Student: The target is a DUF4160 domain-containing protein from Cytophagales: MSTIFHLFGFRFFYRMFDLSEPCHIHAGSGRKLCKYWIRADGTFVQAFAYYFTKSEIRKIEKALGENMTAIKASYEDDCKRAGIRPNYYQKEG

The starting nanobody is: QVKLQESGGGLVQPGESLTLSCAVSVRLSSVPEIGWYRQAPGKQREMVASISSTGITAYLDSVKGRFTVSRDNTKNTVKLQMNSLKPEDTAIYYCNAFILVRGRFGEYWGQGTQVTVSS

Predicted structure:
């Protein structure tokens, strides 16, 4: 797993050994876990969020927006090192 | 104990369909995301499809439009409908989930089910 940063008591990370998945980011601490899919344009879609308050989710989403360049750069650097083309989320419909 | 069990694999001709099922031993509504992964001999494991507890899906590009993942919380199963199968879809298919057990998320895998598409 690659930890990108910590904010608001949460670790922001993605699973490096699963680079076959589209670009994504987790945030969590203890029993709290959420996941967002990341599109090429830097927008994101919540896949799930467990045990967060609405206020915590607002803080997380703000942090994602403010740090999106760093998140995408980290993902793309790992893809380059692994010889894999970056793959961003493209929800149909 | 948490268990994931795949079923529905088999041998088919190109262009045919199969439906895989993943039975989950805990309430599916409490499982944040279940994914289907596959691994062919000599290749790295790859994600095929996933579905979250709120119905958000993701797919491998080469299966988009052919495969559909769905949840049935009443039957406590996740299904992968595989249409227009091709020889390159030949692999062992696994279901995978992160599940909260005693305050900790753990990763769980099924045993796998073989899908073979004749060439």
């Amino acid at each position: 797993m690659s930890t990108i940063f910590h904010l608001f008591g949460f670790r922001f990370f993605y699973r490096m050994f699963d680079l076959s998945e589209p670009c994504h980011i987790h945030a969590g601490s203890g029993r709290k876990l959420c996941k967002y899919w990341i599109r090429a344009d830097g927008t994101f879609v919540q896949a799930f969020a467990y045990y967060f308050t609405k206020s915590e989710i607002r803080k997380i989403e703000k942090a994602l927006g403010e740090n999106m360049t760093a998140i995408k750069a980290s993902y793309e650097d790992d893809c380059k090192r692994a010889g894999i083309r970056p793959n961003y989320y493209q929800k149909e419909g | 104990q948490v268990k994931l069990q795949e079923s529905g694999g088999g041998l088919v001709q190109p262009g045919e369909s199969l439906t895989l099922s993943c039975a989950v031993s805990v309430r599916l509504s409490s499982v944040p995301e279940i994914g289907w992964y596959r691994q062919a001999p000599g290749k790295q494991r790859e994600m095929v499809a996933s579905i979250s507890s709120t119905g958000i899906t993701a797919y491998l590009d080469s299966v988009k439009g052919r495969f559909t993942v769905s949840r049935d919380n009443t039957k406590n199963t996740v299904k992968l409908q595989m249409n227009s199968l091709k020889p390159e879809d030949t692999a062992i298919y696994y279901c995978n989930a992160f599940i909260l057990v005693r305050g900790r998320f753990g990763e769980y895998w099924g045993q796998g089910t073989q899908v073979t598409v004749s060439s």

Where do they meet?

Tutor: On target strands carrying K35, W37, V45, A47, F48 and Y50, and on nearby loops. The binder, numbered sequentially, uses its three CDR loops and some framework. The structures, and whether each edit raises or lowers binding, are computed predictions that no measurement has checked.

Student: What do the binder edits I56N and L100F do in the first round?

Tutor: Together they are predicted to weaken binding greatly, so the start remains our reference, the best design so far, on which each round builds. In it, CDR2's I56 rests against target V45 and A47, and CDR3's L100 against target R31 and Y51. The variant cannot be placed reliably. Polar asparagine may suit the first patch poorly, but this round isolates neither edit.

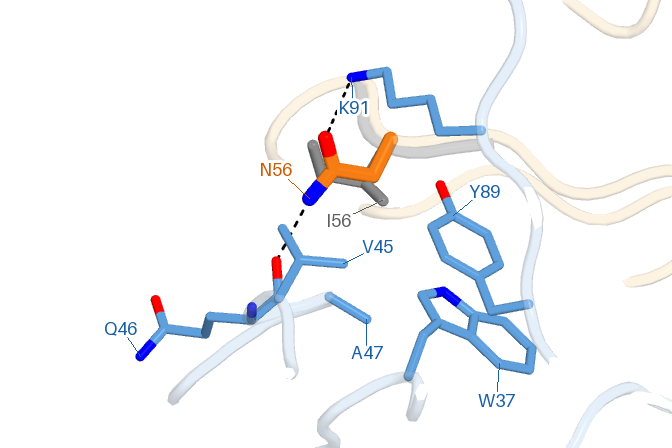
I56N near target V45 and A47, with the old side chain gray, the new one orange and target residues blue. In every panel, a dashed line is a polar contact in that particular model; the text follows the consensus of the predictions, so the two can differ.

Student: What about E33D, in CDR1?

Tutor: It is computed to be unfavorable and is dropped. Aspartate keeps the salt bridge to target K35 and the contact with target F48, but no longer packs along the lysine, probably because it is shorter.

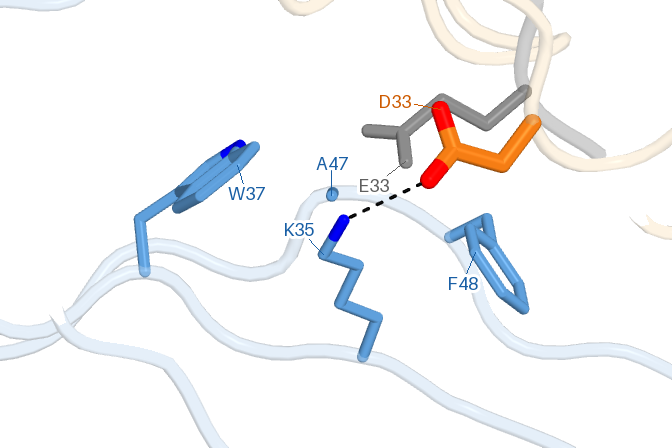
E33D beside target K35 and F48.

Student: And E33Q?

Tutor: That variant is also predicted to bind worse, so glutamate stays. Glutamine still lies against target K35 and F48, but a hydrogen bond replaces the salt bridge, and binder S53 loses its packing with target Y50. Length without charge seems insufficient.

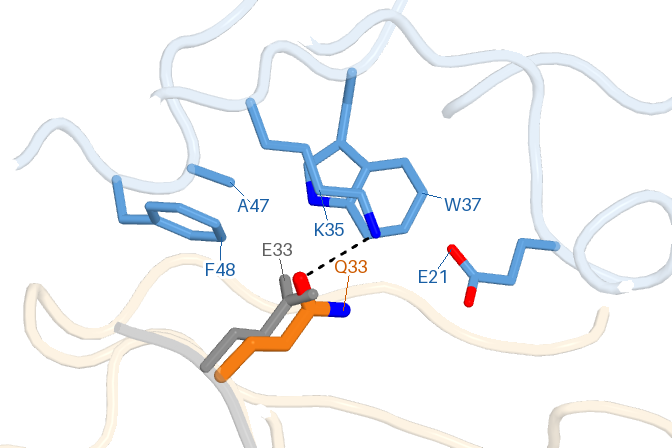
E33Q with target E21, K35 and F48.

Student: What about S30Q with A58G?

Tutor: That pair is computed to be strongly unfavorable and is set aside. CDR1 position 30 only grazes target Y50 either way, while CDR2's A58, nestled against target W37 and Y89, becomes a glycine that just brushes Y89. Losing the methyl group and loosening the backbone may be responsible, though neither edit appears alone.

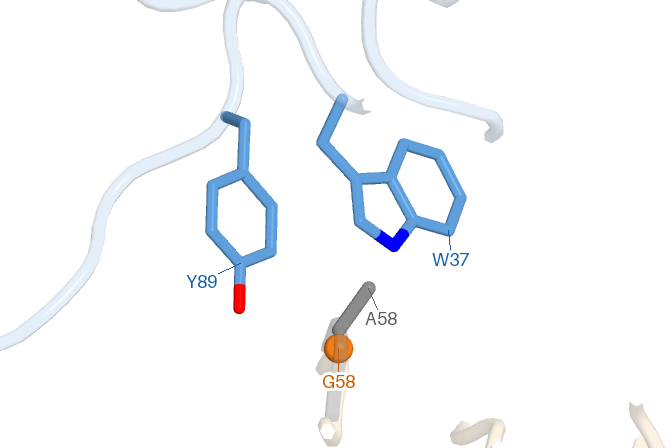
A58G beside target W37 and Y89.

Student: How do S30T and E33L fare?

Tutor: They are predicted to weaken binding, leaving the reference unchanged. Threonine, like serine, scarcely meets target Y50. Leucine preserves the packing with target K35 and F48 but cannot form a salt bridge, the likelier cost.

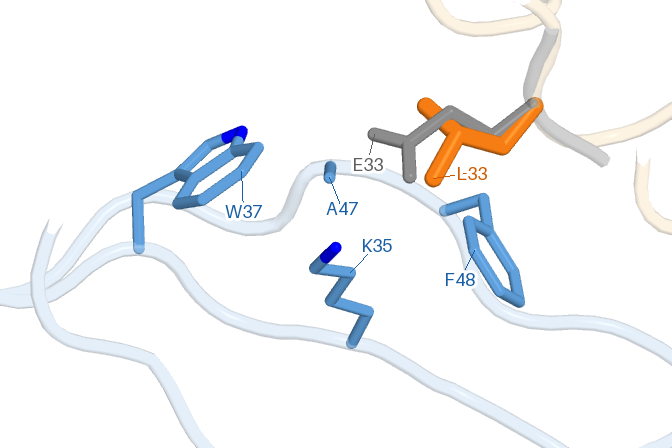
E33L beside target K35 and F48.

Student: What happens with G103Y in CDR3?

Tutor: Predicted binding is about the same, and the reference stays. Like glycine, the tyrosine hardly reaches target G30 and R31.

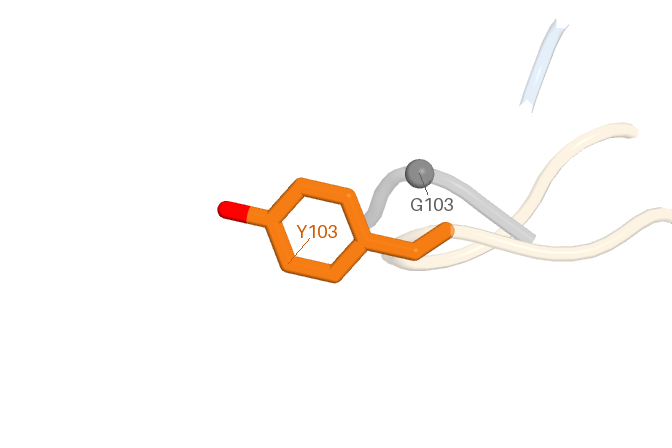
G103Y, with no target residue close enough to be drawn.

Student: And S30N with T54I?

Tutor: They are predicted to strengthen binding, and both enter the reference. Binder N30 has no lasting contact, where serine grazes target Y50. In CDR2, I54 trades threonine's hydrogen bond to the backbone of target A47 for packing against that residue. This nonpolar contact may explain the gain, but the edits are not separated. Binder F105 also meets target Y50, as it does in the E33 variants.

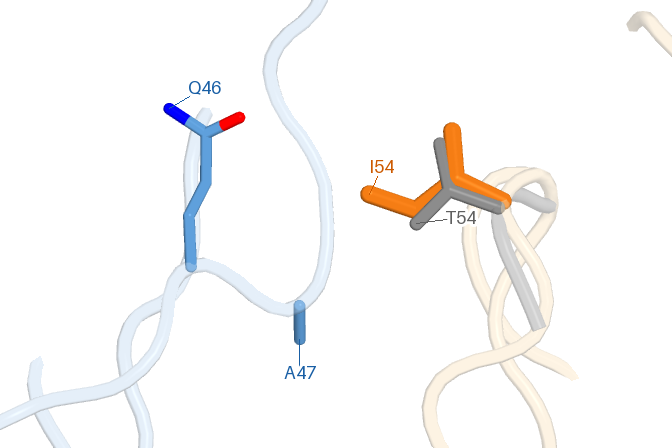
T54I beside target Q46 and A47.

Student: What does F105E do in CDR3?

Tutor: It is computed to be unfavorable, so phenylalanine remains. Glutamate forms a salt bridge with target R31 but gives up the ring's packing against target L33 and Y50. Neighboring contacts shift, and binder R102 approaches the like-charged R31. The new bridge apparently cannot cover these costs.

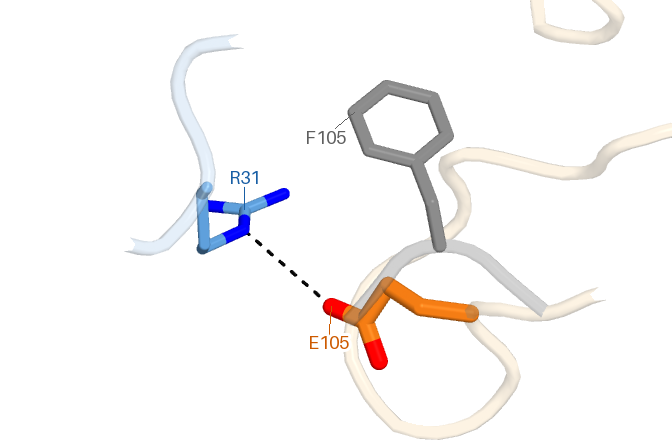
F105E near target R31, with the old binder laid onto the new pose.

Student: And F98I, in the same loop?

Tutor: That variant is predicted to bind better and becomes the reference. Phenylalanine leans on target R15, whereas isoleucine meets target F48, plausibly a better partner for a compact hydrophobic side chain.

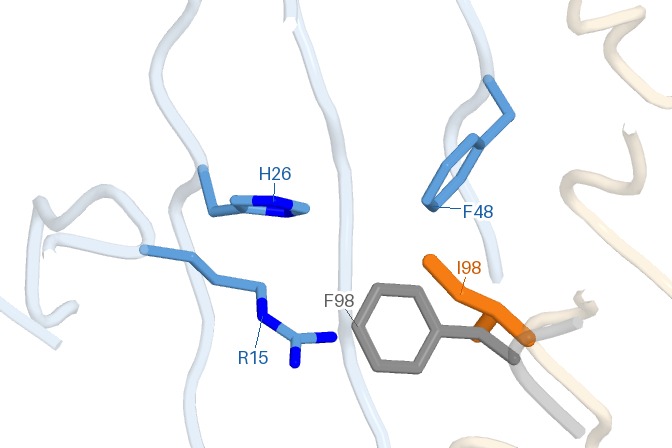
F98I among target R15, H26 and F48.

Student: How about G103V?

Tutor: It is computed to be roughly neutral and is not kept. Valine rests on target R31, which glycine only skims, without evident benefit.

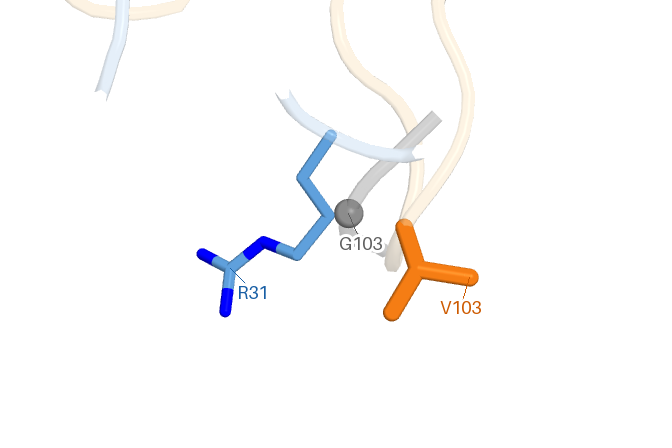
G103V beside target R31.

Student: What does L100F do alone?

Tutor: Predicted binding hardly changes, so leucine stays. The ring keeps the contact with target Y51 and adds target R31. This points toward I56N as the first round's problem, although the reference now differs.

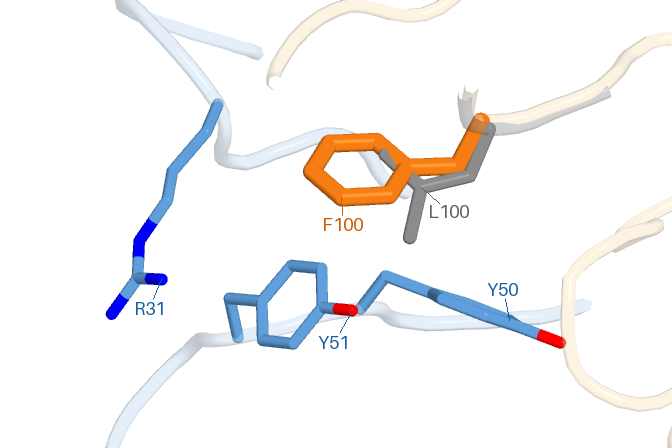
L100F with target R31, Y50 and Y51.

Student: And F105W?

Tutor: It is predicted to bind about as well and is not adopted. Tryptophan retains target L33 and Y50, adds target R31 and Y51, and hydrogen-bonds to R31's backbone. Binder E107 gains target F17, but binder I98 loses target F48, perhaps offsetting the gains.

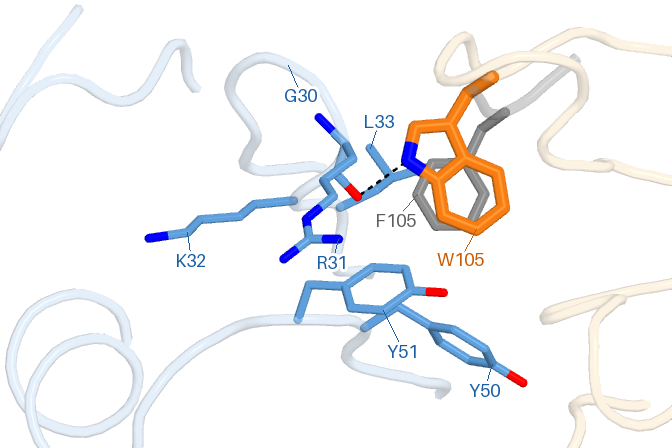
F105W among target R31, L33, Y50 and Y51.

Student: What comes of I56N with I98A?

Tutor: They are predicted to weaken binding sharply, and neither is kept. No dependable pose emerges, so the new contacts are unknown. In the reference, I56 covers target V45 and A47, and I98 touches target F48. Removing hydrophobic bulk at either could contribute.

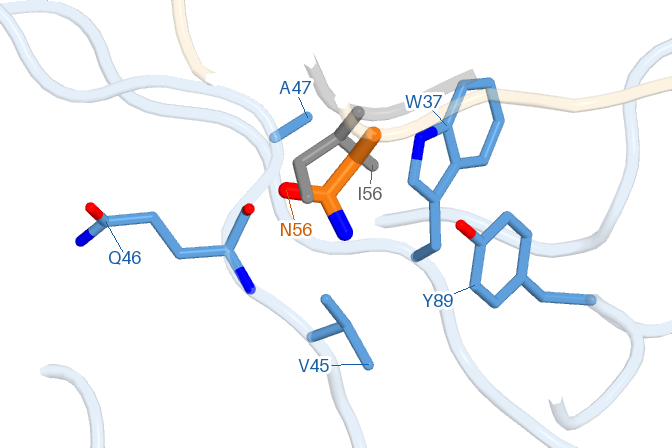
I56N near target W37, V45 and A47.

Student: What about I98L?

Tutor: Binding is predicted to be essentially unchanged, so isoleucine stays. Leucine lies against target F48 as isoleucine does, and binder L100 picks up a contact with target Y50. Either of these similarly sized hydrophobic side chains seems to fit.

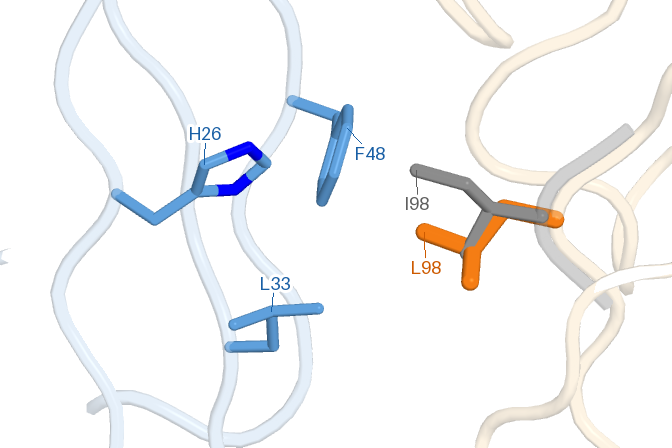
I98L beside target H26, L33 and F48.

Student: And S52L with F105Y?

Tutor: This pair is computed to be highly unfavorable and is dropped, with no trustworthy pose to examine. In the reference, CDR2's S52 sits against target A47 and hydrogen-bonds to its backbone, a bond leucine's bulkier side chain cannot make. Tyrosine adds a hydroxyl to the ring facing target L33 and Y50. Either edit could matter.

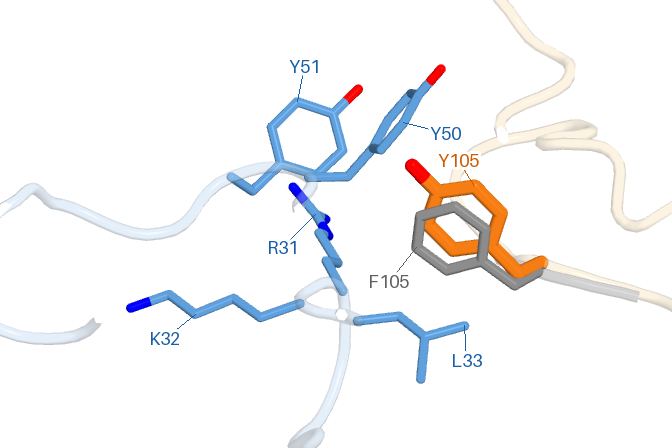
F105Y near target L33 and Y50, with the variant laid onto the earlier design's pose.

Student: What about P32I in CDR1?

Tutor: That variant is predicted to bind far worse, so proline stays. Isoleucine touches target F48 and Y50 just as proline does, but binder S29 loses its backbone hydrogen bond to Y50, and binder I98 parts from F48. Proline's rigid ring may hold the loop in shape.

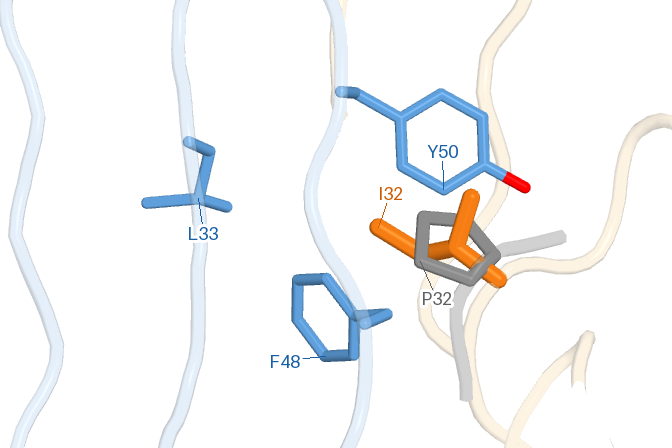
P32I with target L33, F48 and Y50.

Student: Which design is best overall?

Tutor: The one carrying S30N, T54I and F98I, predicted to bind far better than the start: QVKLQESGGGLVQPGESLTLSCAVSVRLSNVPEIGWYRQAPGKQREMVASISSIGITAYLDSVKGRFTVSRDNTKNTVKLQMNSLKPEDTAIYYCNAIILVRGRFGEYWGQGTQVTVSS

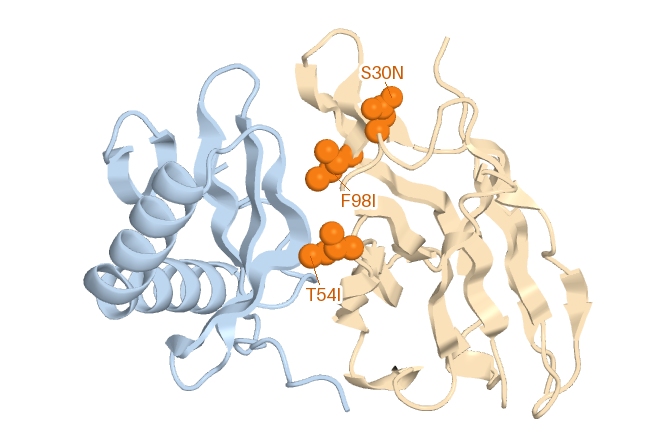
The final complex, target pale blue and binder pale orange, with side chains that differ from the start as orange spheres.

Student: What does this target want from a binder?

Tutor: The predictions favor moderately sized hydrophobic side chains over target V45, A47 and F48: isoleucine at binder positions 54 and 56, and isoleucine or leucine at 98. They favor proline at binder 32, glutamate at 33 for both reach and charge toward target K35, and phenylalanine or tryptophan at 105 against target L33 and Y50. Small binder residues S52 and A58 look worth keeping, though the evidence there, as at 54 and 56, comes from paired edits. Extra bulk at binder 100 or 103 brings no predicted gain. The predictions argue against shortening or neutralizing binder E33, replacing P32 with isoleucine, or trading the ring at 105 for a negative charge.